The target was a DUF2147 domain-containing protein from Alphaproteobacteria.

Target sequence: MKPVIFSLFAITLAAGHASAGPLDVFGTFATEEENSHVEIADCGDGTPCGTIVWIDPASVTDGKTPDTATDADGKKILGLTMLQGFEKKAKGWAGGTIYNPKEGKTYSSRMKRLDDGVLEVKGCIAMLCKTQNWKPVG

Starting minibinder sequence: SNNVSWYEDVEDEDLLVFIRKMAAHSRPNPRVHRALDSVLRRARGDGRRARVLLQEYLNRASPDDIEFVLSLGKIAGAEMAREQ

This is the structural model for those sequences.
């Protein structure tokens, strides 16, 4: 006998798993400058990895295209893993790294999903962090 | 702009040590040195107050002074890691 399926079925879609919350960082997000999209998916061990999957053609200069754009070290940007190494915490993911291809520098990182669906991403040097807000795409 | 902050889960005592170490290396930039000393003085040893005061300073500091503060943070953080 099926229980009352409905009353809240649409709400369960919003919860995907048993509960949506700050740990639900998976998906595709536009970076704060909106010049690229990062897909955050399972690294293969249950932790999140972020990969650059789109670059705004209007943001690419010097005769390059999204497919040929390179970082400060000359590495191809499209397909680059720039978020990795996170550990699960009670209220988000911590202990990871974020690579900034414009600067060619890697920072320690934390991230969590905010109640409004925005992804909060921090890049840190020691105890000093810069915070970016990445909006979900699609 | 100047969205520099600290970890929310950093312990108050660790933040105070961090600020003191940054201040100890800050003399090449007297403006930053005075600001960090002011944070420490006004905090009166209270790490929760130091957290608020440091954030207020970082929100209004010039981009050049922020770059200097980040370099101090790297030095201070490395010293703290070695002392553990």
């Amino acid at each position: 006998m099926k229980p009352v399926i409905f009353s809240l079925f649409a709400i369960t879609l919003a919860a995907g798993h048993a509960s949506a919350g700050p740990l639900d960082v998976f998906g595709t997000f536009a970076t704060e400058e909106e010049n690229s999209h990062v897909e955050i998916a399972d690294c293969g061990d249950g932790t999140p990895c972020g990969t650059i999957v789109w670059i705004d053609p209007a943001s690419v200069t010097d005769g390059k295209t999204p497919d040929t754009a390179t970082d400060a070290d000359g590495k191809k940007i499209l397909g680059l893993t720039m978020l990795q190494g996170f550990e699960k915490k009670a209220k988000g993911w911590a202990g990871g790294t974020i690579y900034n291809p414009k600067e060619g520098k890697t920072y320690s990182s934390r991230m969590k999903r905010l109640d409004d669906g925005v992804l909060e991403v921090k890049g840190c040097i020691a105890m000093l962090c810069k915070t970016q807000n990445w909006k979900p795409v699609g | 702009s100047n969205n520099v902050s600290w970890y929310e889960d950093v312990e108050d005592e660790d933040l105070l040590v961090f600020i003191r170490k940054m201040a100890a290396h800050s003399r090449p930039n007297p403006r930053v040195h005075r600001a960090l000393d002011s944070v420490l003085r006004r905090a009166r040893g209270d790490g929760r107050r130091a957290r608020v005061l440091l954030q207020e300073y970082l929100n209004r500091a010039s981009p050049d002074d922020i770059e200097f503060v980040l370099s101090l943070g790297k030095i201070a953080g490395a010293e703290m890691a070695r002392e553990q």

All structures and outcomes were computed rather than measured, with the effect of each sequence change inferred from a model's assessment of the predicted interface.

The first binder variant was p.Leu15Asp/p.Leu70His/p.Lys74Arg. Leu15 in helix 1 had grazed target Met127, while Leu70 and Lys74 in helix 4 had rested on target Leu128 and Ile125, respectively. The combination was predicted to diminish binding severely. No reliable pose emerged, possibly because two leucines facing hydrophobic residues had become polar.

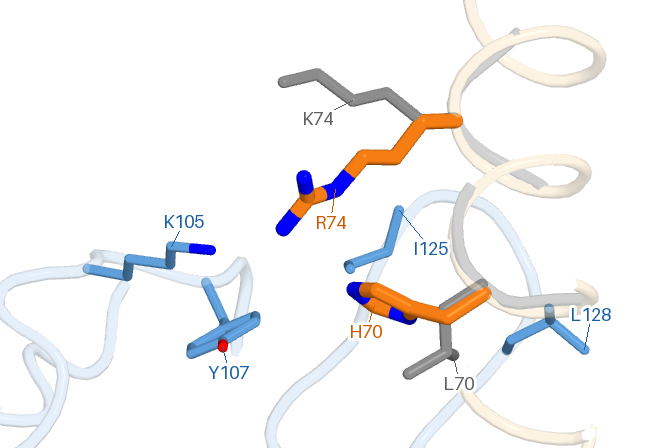
Mutations p.Leu70His/p.Lys74Arg are overlaid on the earlier pose near target Ile125 and Leu128, with old side chains gray, new ones orange and target residues blue. In every panel, a dashed line is a polar contact in that particular model; only those that persist from model to model count as bonds in the text.

In p.Ser5Tyr/p.Leu15Val/p.Phe18Ile, Leu15 changed alongside loop residue Ser5, whose backbone had hydrogen-bonded to that of target Cys129, and Phe18 in helix 1, which had covered target Ala126, Met127 and Leu128. The variant underperformed badly in silico. Its placement was uncertain, and loss of the broad aromatic contact was one plausible cause.

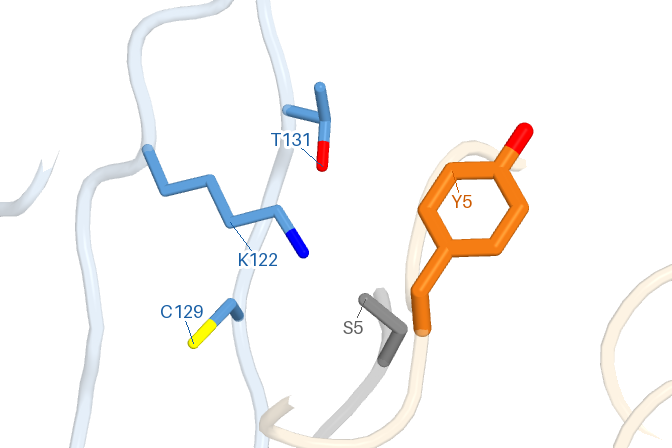
Mutation p.Ser5Tyr is shown beside target Lys122, Cys129 and Thr131.

Variant p.Ser5Ile/p.Ser26Ala altered the same backbone-paired serine and a helix 1 serine with no stable target contact. The modelled interface deteriorated sharply. No dependable pose remained, and suspicion fell on position 5 because it lay at the interface.

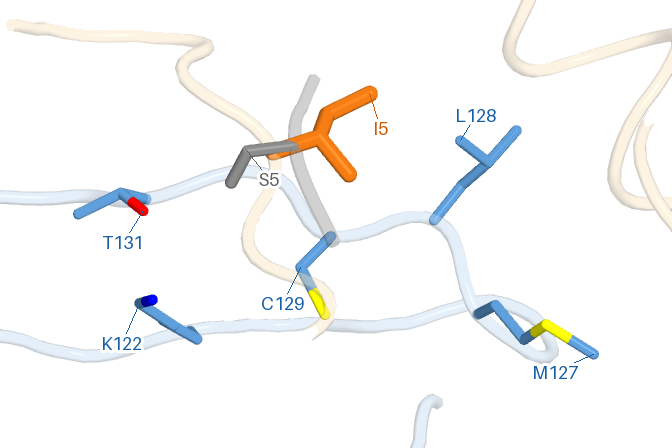
Mutation p.Ser5Ile is shown with target Met127, Cys129 and Thr131.

With p.Val4Leu/p.Gly73Ser/p.Gly77Leu, the binder exchanged a loop valine resting on target Leu128 and two helix 4 glycines. Gly73 had skimmed target Ile125, Ala126 and Leu128, and Gly77 only Ala126. These mutations were expected to reduce affinity greatly. The complex could not be modelled confidently, so crowding by the larger side chains remained a conjecture.

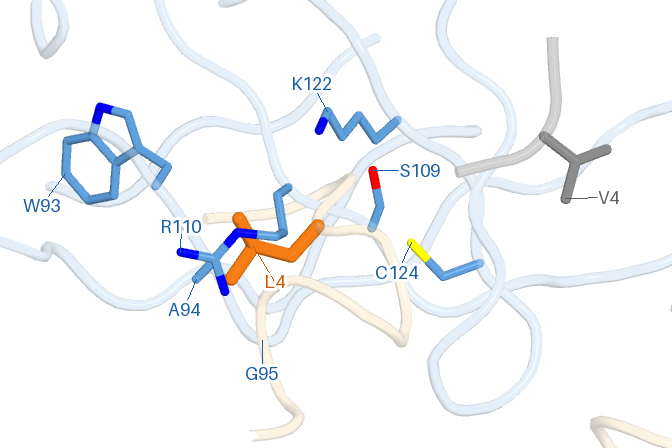
Mutation p.Val4Leu is overlaid on the earlier pose with target Trp93, Arg110 and Lys122.

Variant p.Ser5Ile/p.Asp14Leu/p.Phe18Leu revisited the backbone-paired Ser5 and the aromatic contact of Phe18, adding Asp14, a helix 1 residue at the edge of target Met127. It heavily underperformed the starting design in silico. Without a trustworthy pose, the three contributions could not be separated.

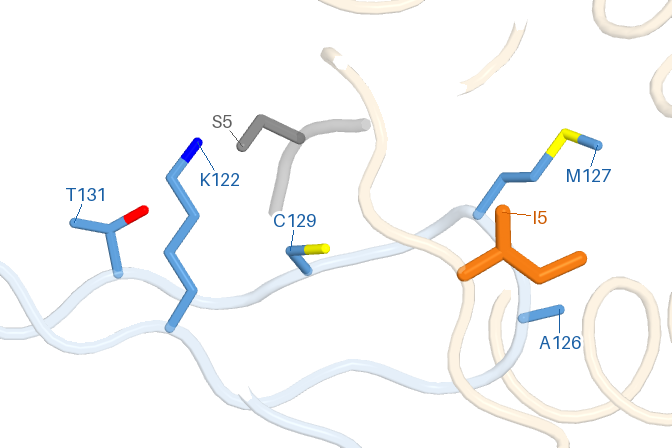
Mutation p.Ser5Ile is overlaid on the earlier pose near target Met127, Cys129 and Thr131.

In p.Trp6Val/p.Gly73Ala, the loop tryptophan had lain against target Met127, and the glycine had only skimmed target Ile125, Ala126 and Leu128. The modelled interface improved greatly, making this the best design so far. Ala73 now packed against target Leu128, while Val6 lightly touched Met127 and Leu128. Binder Val4 moved from target Leu128 to Lys130, and binder Tyr7 left target Cys124 and switched its hydrogen bond from Ser108 to Arg110. The added methyl group may have filled a small gap, and the smaller loop residue may have let the chain settle, but neither mutation was tested alone. Both were carried forward.

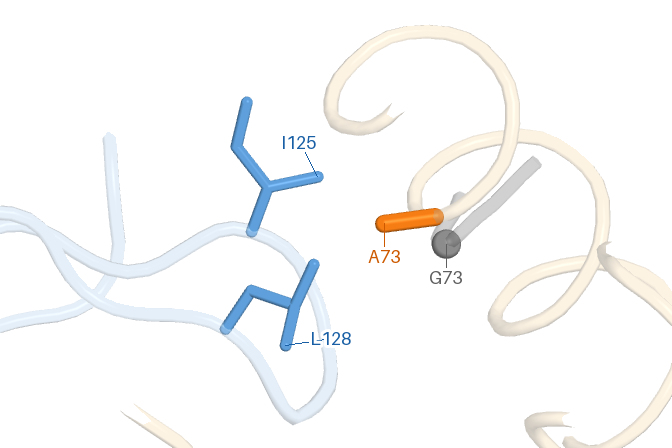
Mutation p.Gly73Ala is shown beside target Ile125 and Leu128.

Variant p.Ala73Trp/p.Met80Tyr replaced two helix 4 residues that had contacted target Leu128 and Met127, respectively. It was predicted to diminish binding drastically. No credible pose was found, perhaps because tryptophan could not fit a space that suited alanine.

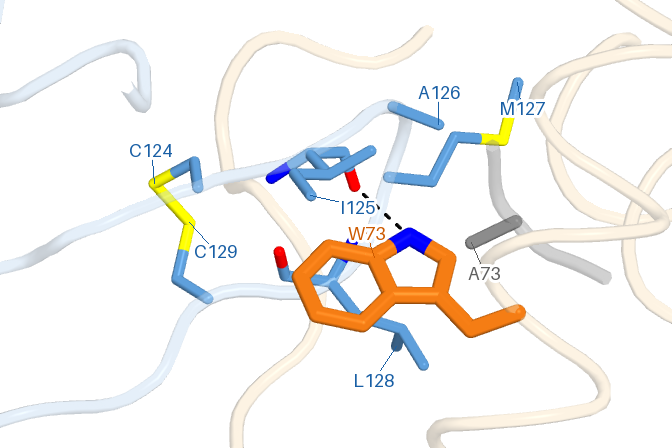
Mutation p.Ala73Trp is shown with target residues Cys124 to Cys129.

In p.Ser5Thr/p.Asp14Leu/p.Leu58Val, the serine had paired with target Cys129, while Asp14 and the helix 3 residue Leu58 had brushed target Met127 and Leu128, respectively. The variant underperformed in silico. Thr5 and Leu14 preserved the earlier contacts, but Val58 had no steady partner and binder Lys74 lost target Ile125, suggesting looser helical packing against the target.

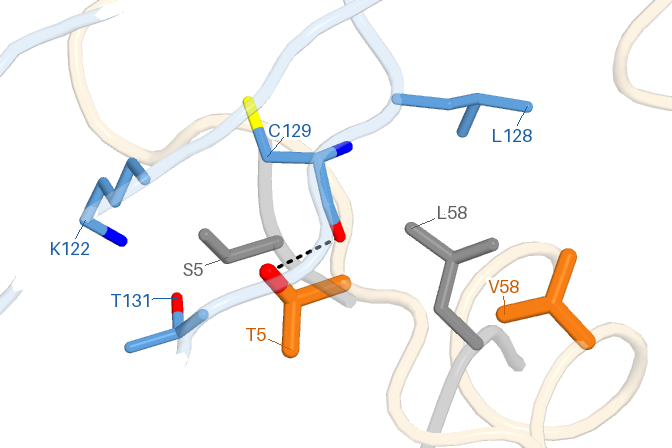
Mutations p.Ser5Thr/p.Leu58Val are shown with target Leu128, Cys129 and Thr131.

Variant p.Ser5Met/p.Glu8Pro changed the partner of target Cys129 and a loop glutamate that had formed a salt bridge with target Arg110. The modelled interface deteriorated markedly. Met5 merely grazed target Cys129 and Lys130, and Pro8 grazed Met127. The backbone bonds to target Cys129 and Thr131 disappeared, and binder Leu70 replaced Lys74 against target Ile125. Disrupted pairing along the target strand and the lost salt bridge probably both contributed.

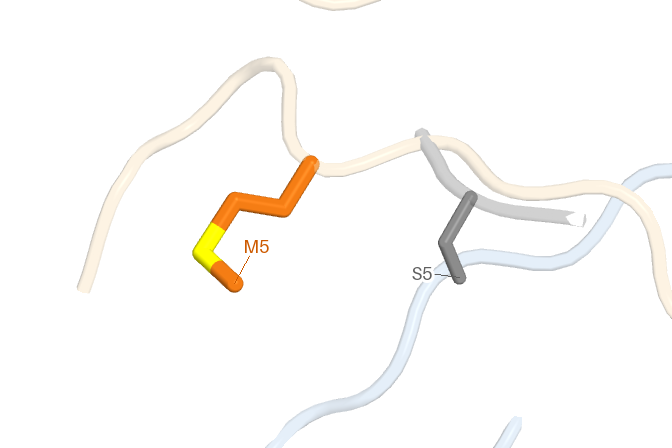
Mutation p.Ser5Met is shown with the old binder overlaid on the new pose.

In p.Val6Leu/p.Tyr7Phe/p.Phe18Tyr, Val6 had brushed target Met127 and Leu128, Tyr7 had engaged target Arg110, Met127 and Cys129, and Phe18 had spanned target Ala126 to Leu128. The set was expected to reduce affinity substantially. Leu6 packed more fully, but Phe7 and Tyr18 retained only target Met127, and binder Ala73 and Met80 lost their packing. The added hydroxyl at position 18 may have fitted poorly against this nonpolar surface.

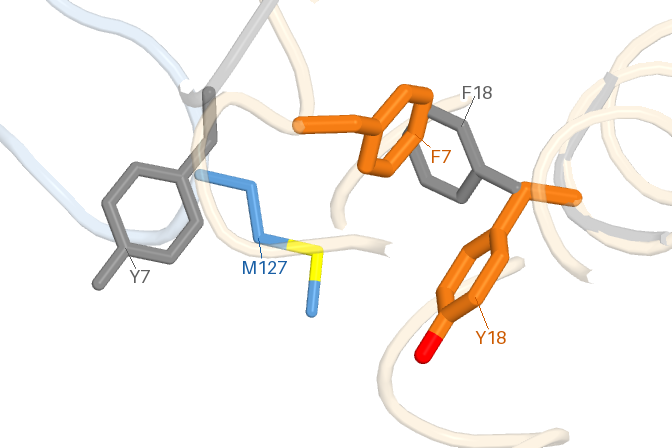
Mutations p.Tyr7Phe/p.Phe18Tyr are shown near target Met127, with the old binder overlaid on the new pose.

Variant p.Asn3Tyr/p.Leu70Tyr replaced a loop asparagine, backbone-bonded to target Thr131, and the leucine on target Leu128. It was predicted to diminish binding. Tyr70 reached target Ile125, Leu128 and Lys130, and binder Ser1 gained a backbone hydrogen bond to target Glu32, but Tyr3 only skimmed the strand. The added contacts apparently did not offset the cost of accommodating two large rings.

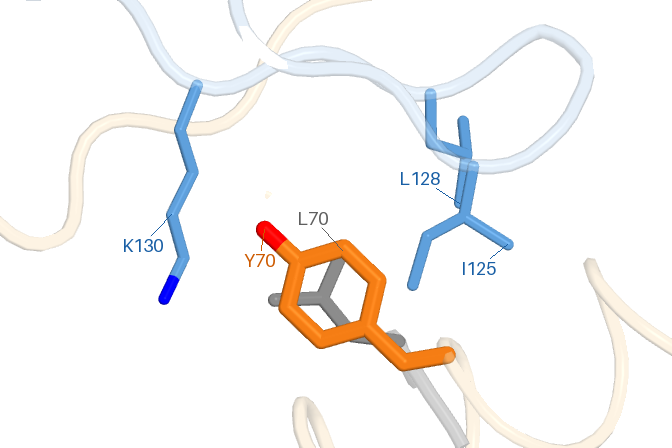
Mutation p.Leu70Tyr is shown with target Ile125, Leu128 and Lys130.

In p.Val4Asp/p.Glu8Trp, the valine had leaned on target Lys130 and the glutamate had paired with target Arg110. The variant underperformed the best design so far by a wide margin in silico. Its pose was unresolved, although losing a packing contact and a charge pair together could have unsettled the loop.

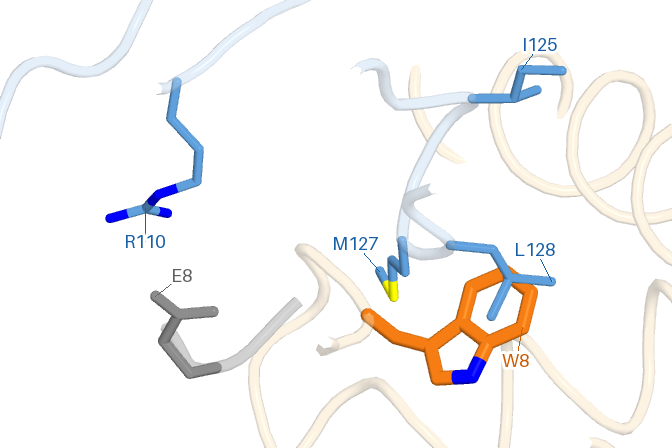
Mutation p.Glu8Trp is overlaid on the earlier pose with target Arg110, Ile125 and Met127.

Variant p.Ser5Gln/p.Tyr7Phe/p.Leu70Arg altered the serine paired with target Cys129, the tyrosine hydrogen-bonded to target Arg110 and the leucine on target Leu128. It was predicted to boost binding, and all three mutations were carried forward in the best design so far. Gln5 kept the backbone bond and added a hydrogen bond to target Thr131. Phe7 still packed against target Arg110, Met127 and Cys129, while Arg70 lay against target Ile125 and Lys130, despite the lysine's like charge. Binder Asn3 lost its backbone pairing and Glu8 its salt bridge. The new hydrogen bond and arginine's long aliphatic stem may have outweighed these losses, though no single mutation could be credited.

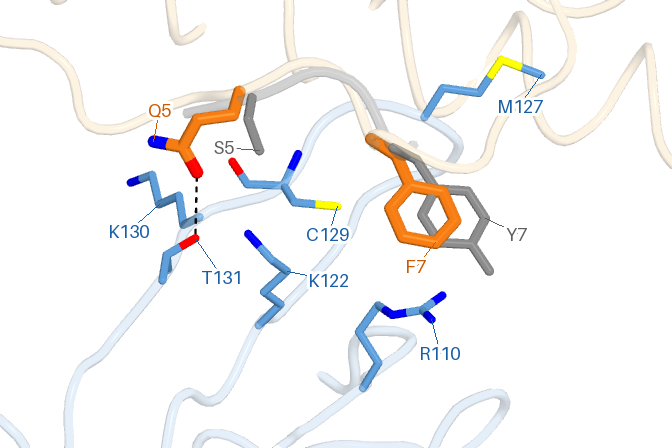
Mutations p.Ser5Gln/p.Tyr7Phe are shown with target Arg110, Met127, Cys129 and Thr131.

In p.Gln5Val/p.Asp14Tyr, the glutamine had bonded to target Cys129 and Thr131, and the aspartate had grazed target Met127. The modelled interface deteriorated severely. No reliable pose was obtained, but valine's side chain could not have supplied glutamine's hydrogen bond, and β-branched residues here had accompanied earlier losses.

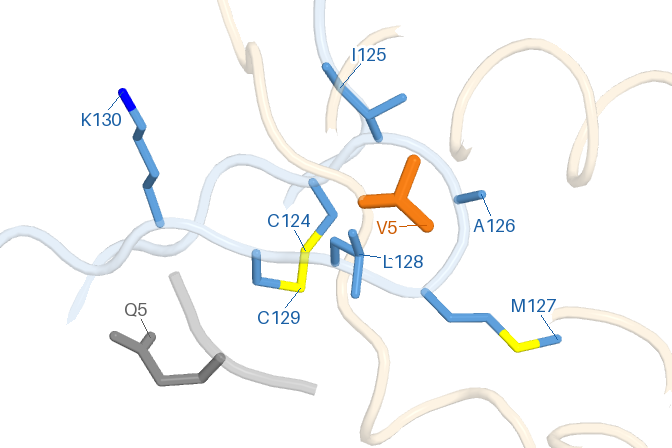
Mutation p.Gln5Val is overlaid on the earlier pose with target residues Cys124 to Lys130.

Variant p.Glu8Asp/p.Phe18Tyr changed a glutamate that by then only brushed target Lys122, and the ring covering target Ala126 to Leu128. The pair was expected to reduce affinity. Asp8 made no lasting contact, and Tyr18 again held only target Met127, where binder Met22 took over from Met80. This repeated narrowing suggested that the hydroxyl displaced the ring.

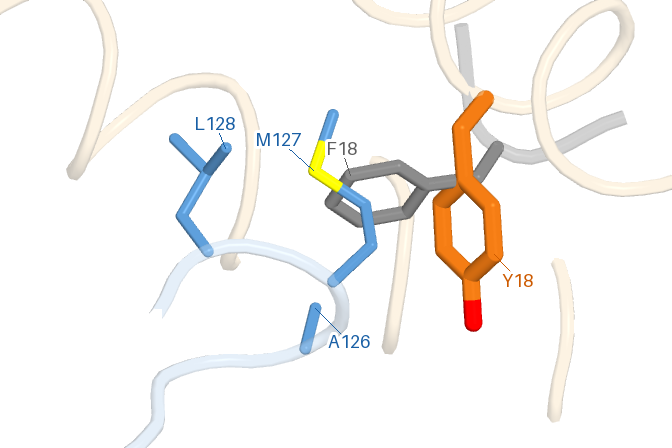
Mutation p.Phe18Tyr is shown with target Ala126, Met127 and Leu128.

With p.Gln5Glu/p.Ala73Leu, the changes fell on the partner of target Cys129 and Thr131 and on the alanine against target Leu128. The variant underperformed greatly in silico. It could not be placed with confidence, and either the new charge or excess bulk at position 73 might have been responsible.

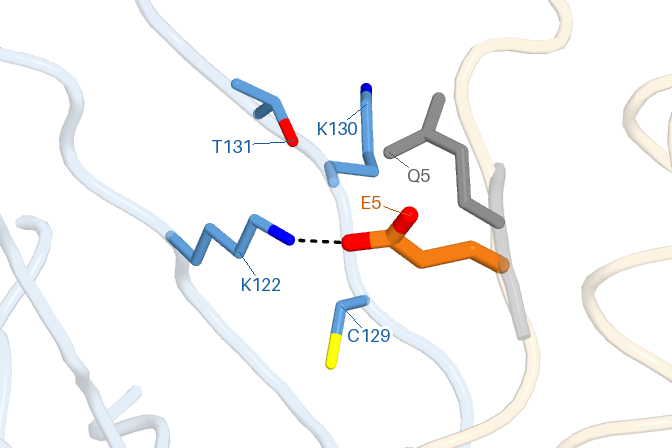
Mutation p.Gln5Glu is shown with target Cys129, Lys130 and Thr131.

In p.Phe7Tyr/p.Gly77Asp, the phenylalanine had contacted target Arg110, Met127 and Cys129, and the glycine had skimmed target Ala126. Predicted binding was essentially unchanged, and the mutations were not retained. Tyr7 kept the same contacts, and Asp77 packed against target Ala126, perhaps balancing the loss of the salt bridge from binder Asp9 to target Arg110.

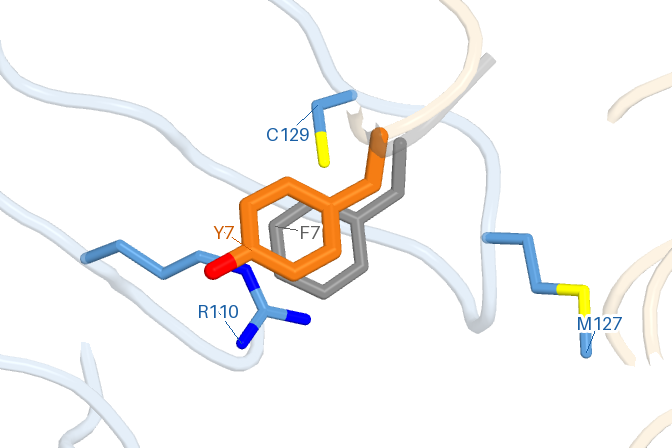
Mutation p.Phe7Tyr is shown with target Arg110, Met127 and Cys129.

Variant p.Gln5Ser/p.Phe7Ala/p.Glu11Asp shortened the glutamine bonded to target Cys129 and Thr131, the ring on target Arg110, Met127 and Cys129, and a loop glutamate without a steady partner. The modelled interface held about level, so the best design so far stood. Ser5 and Ala7 kept their backbone bonds, Ala7 still packed against target Met127, and binder Glu67 gained a salt bridge to target Lys130. Backbone pairing may have mattered more than the lost side-chain contacts, or the new bridge may have compensated.

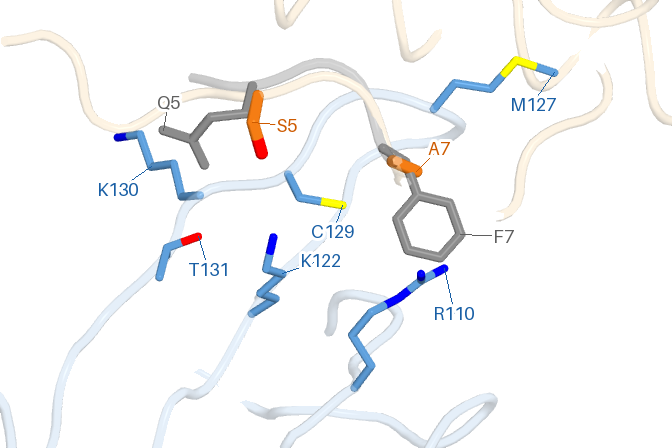
Mutations p.Gln5Ser/p.Phe7Ala are shown with target Arg110, Met127, Cys129 and Thr131.

In p.Gln5His/p.Phe18Glu, the original residues had bonded to target Cys129 and Thr131 and covered target Ala126 to Leu128, respectively. The pair was predicted to diminish binding sharply. No dependable pose emerged, plausibly because burying a carboxylate against hydrophobic residues is costly.

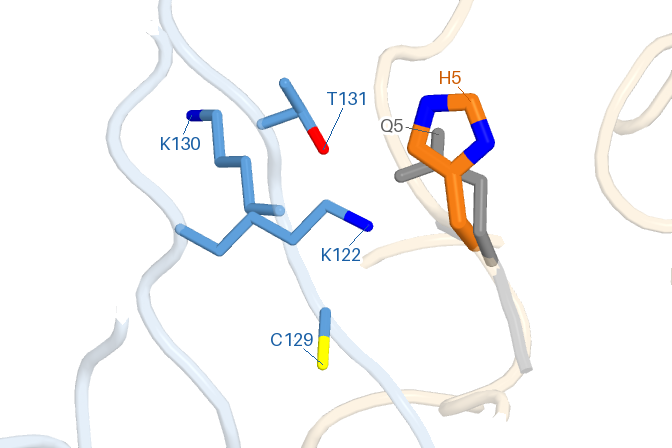
Mutation p.Gln5His is shown with target Cys129, Lys130 and Thr131.

The best design overall carried p.Ser5Gln/p.Trp6Val/p.Tyr7Phe/p.Leu70Arg/p.Gly73Ala. It far outperformed the starting design in silico, and its interface was predicted with confidence.

Final sequence: SNNVQVFEDVEDEDLLVFIRKMAAHSRPNPRVHRALDSVLRRARGDGRRARVLLQEYLNRASPDDIEFVRSLAKIAGAEMAREQ

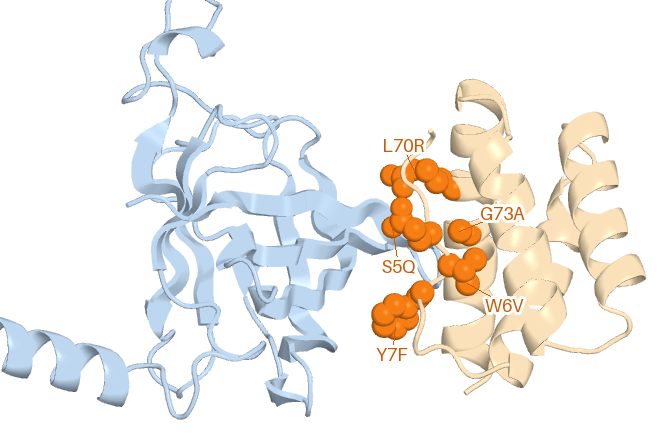
The final complex is shown with the target pale blue, the binder pale orange and side chains differing from the start as orange spheres.

Taken together, the predictions favored a binder that paired its backbone with target Met127 and Cys129, through positions 7 and 5, and enclosed the target's hydrophobic stretch from Ile125 to Leu128. Position 5 did best with glutamine or serine, both neutral and polar, whereas position 7 accepted phenylalanine, tyrosine or alanine. The enclosure drew on phenylalanine at 18, nonpolar Val10 and Met80 against target Met127, a small alanine at 73 against target Leu128, and the long side chains of Arg70 and Lys74 against target Ile125. In the binder loop, the favored arrangement included a compact valine at 6, Val4 on target Lys130 and acidic Asp9 opposite target Arg110.

The predictions disfavored replacing Phe18, even with tyrosine, placing bulky residues at 73, and putting hydrophobic, aromatic, β-branched or acidic residues at 5. Because every variant combined mutations, these preferences remained inferences from recurring patterns.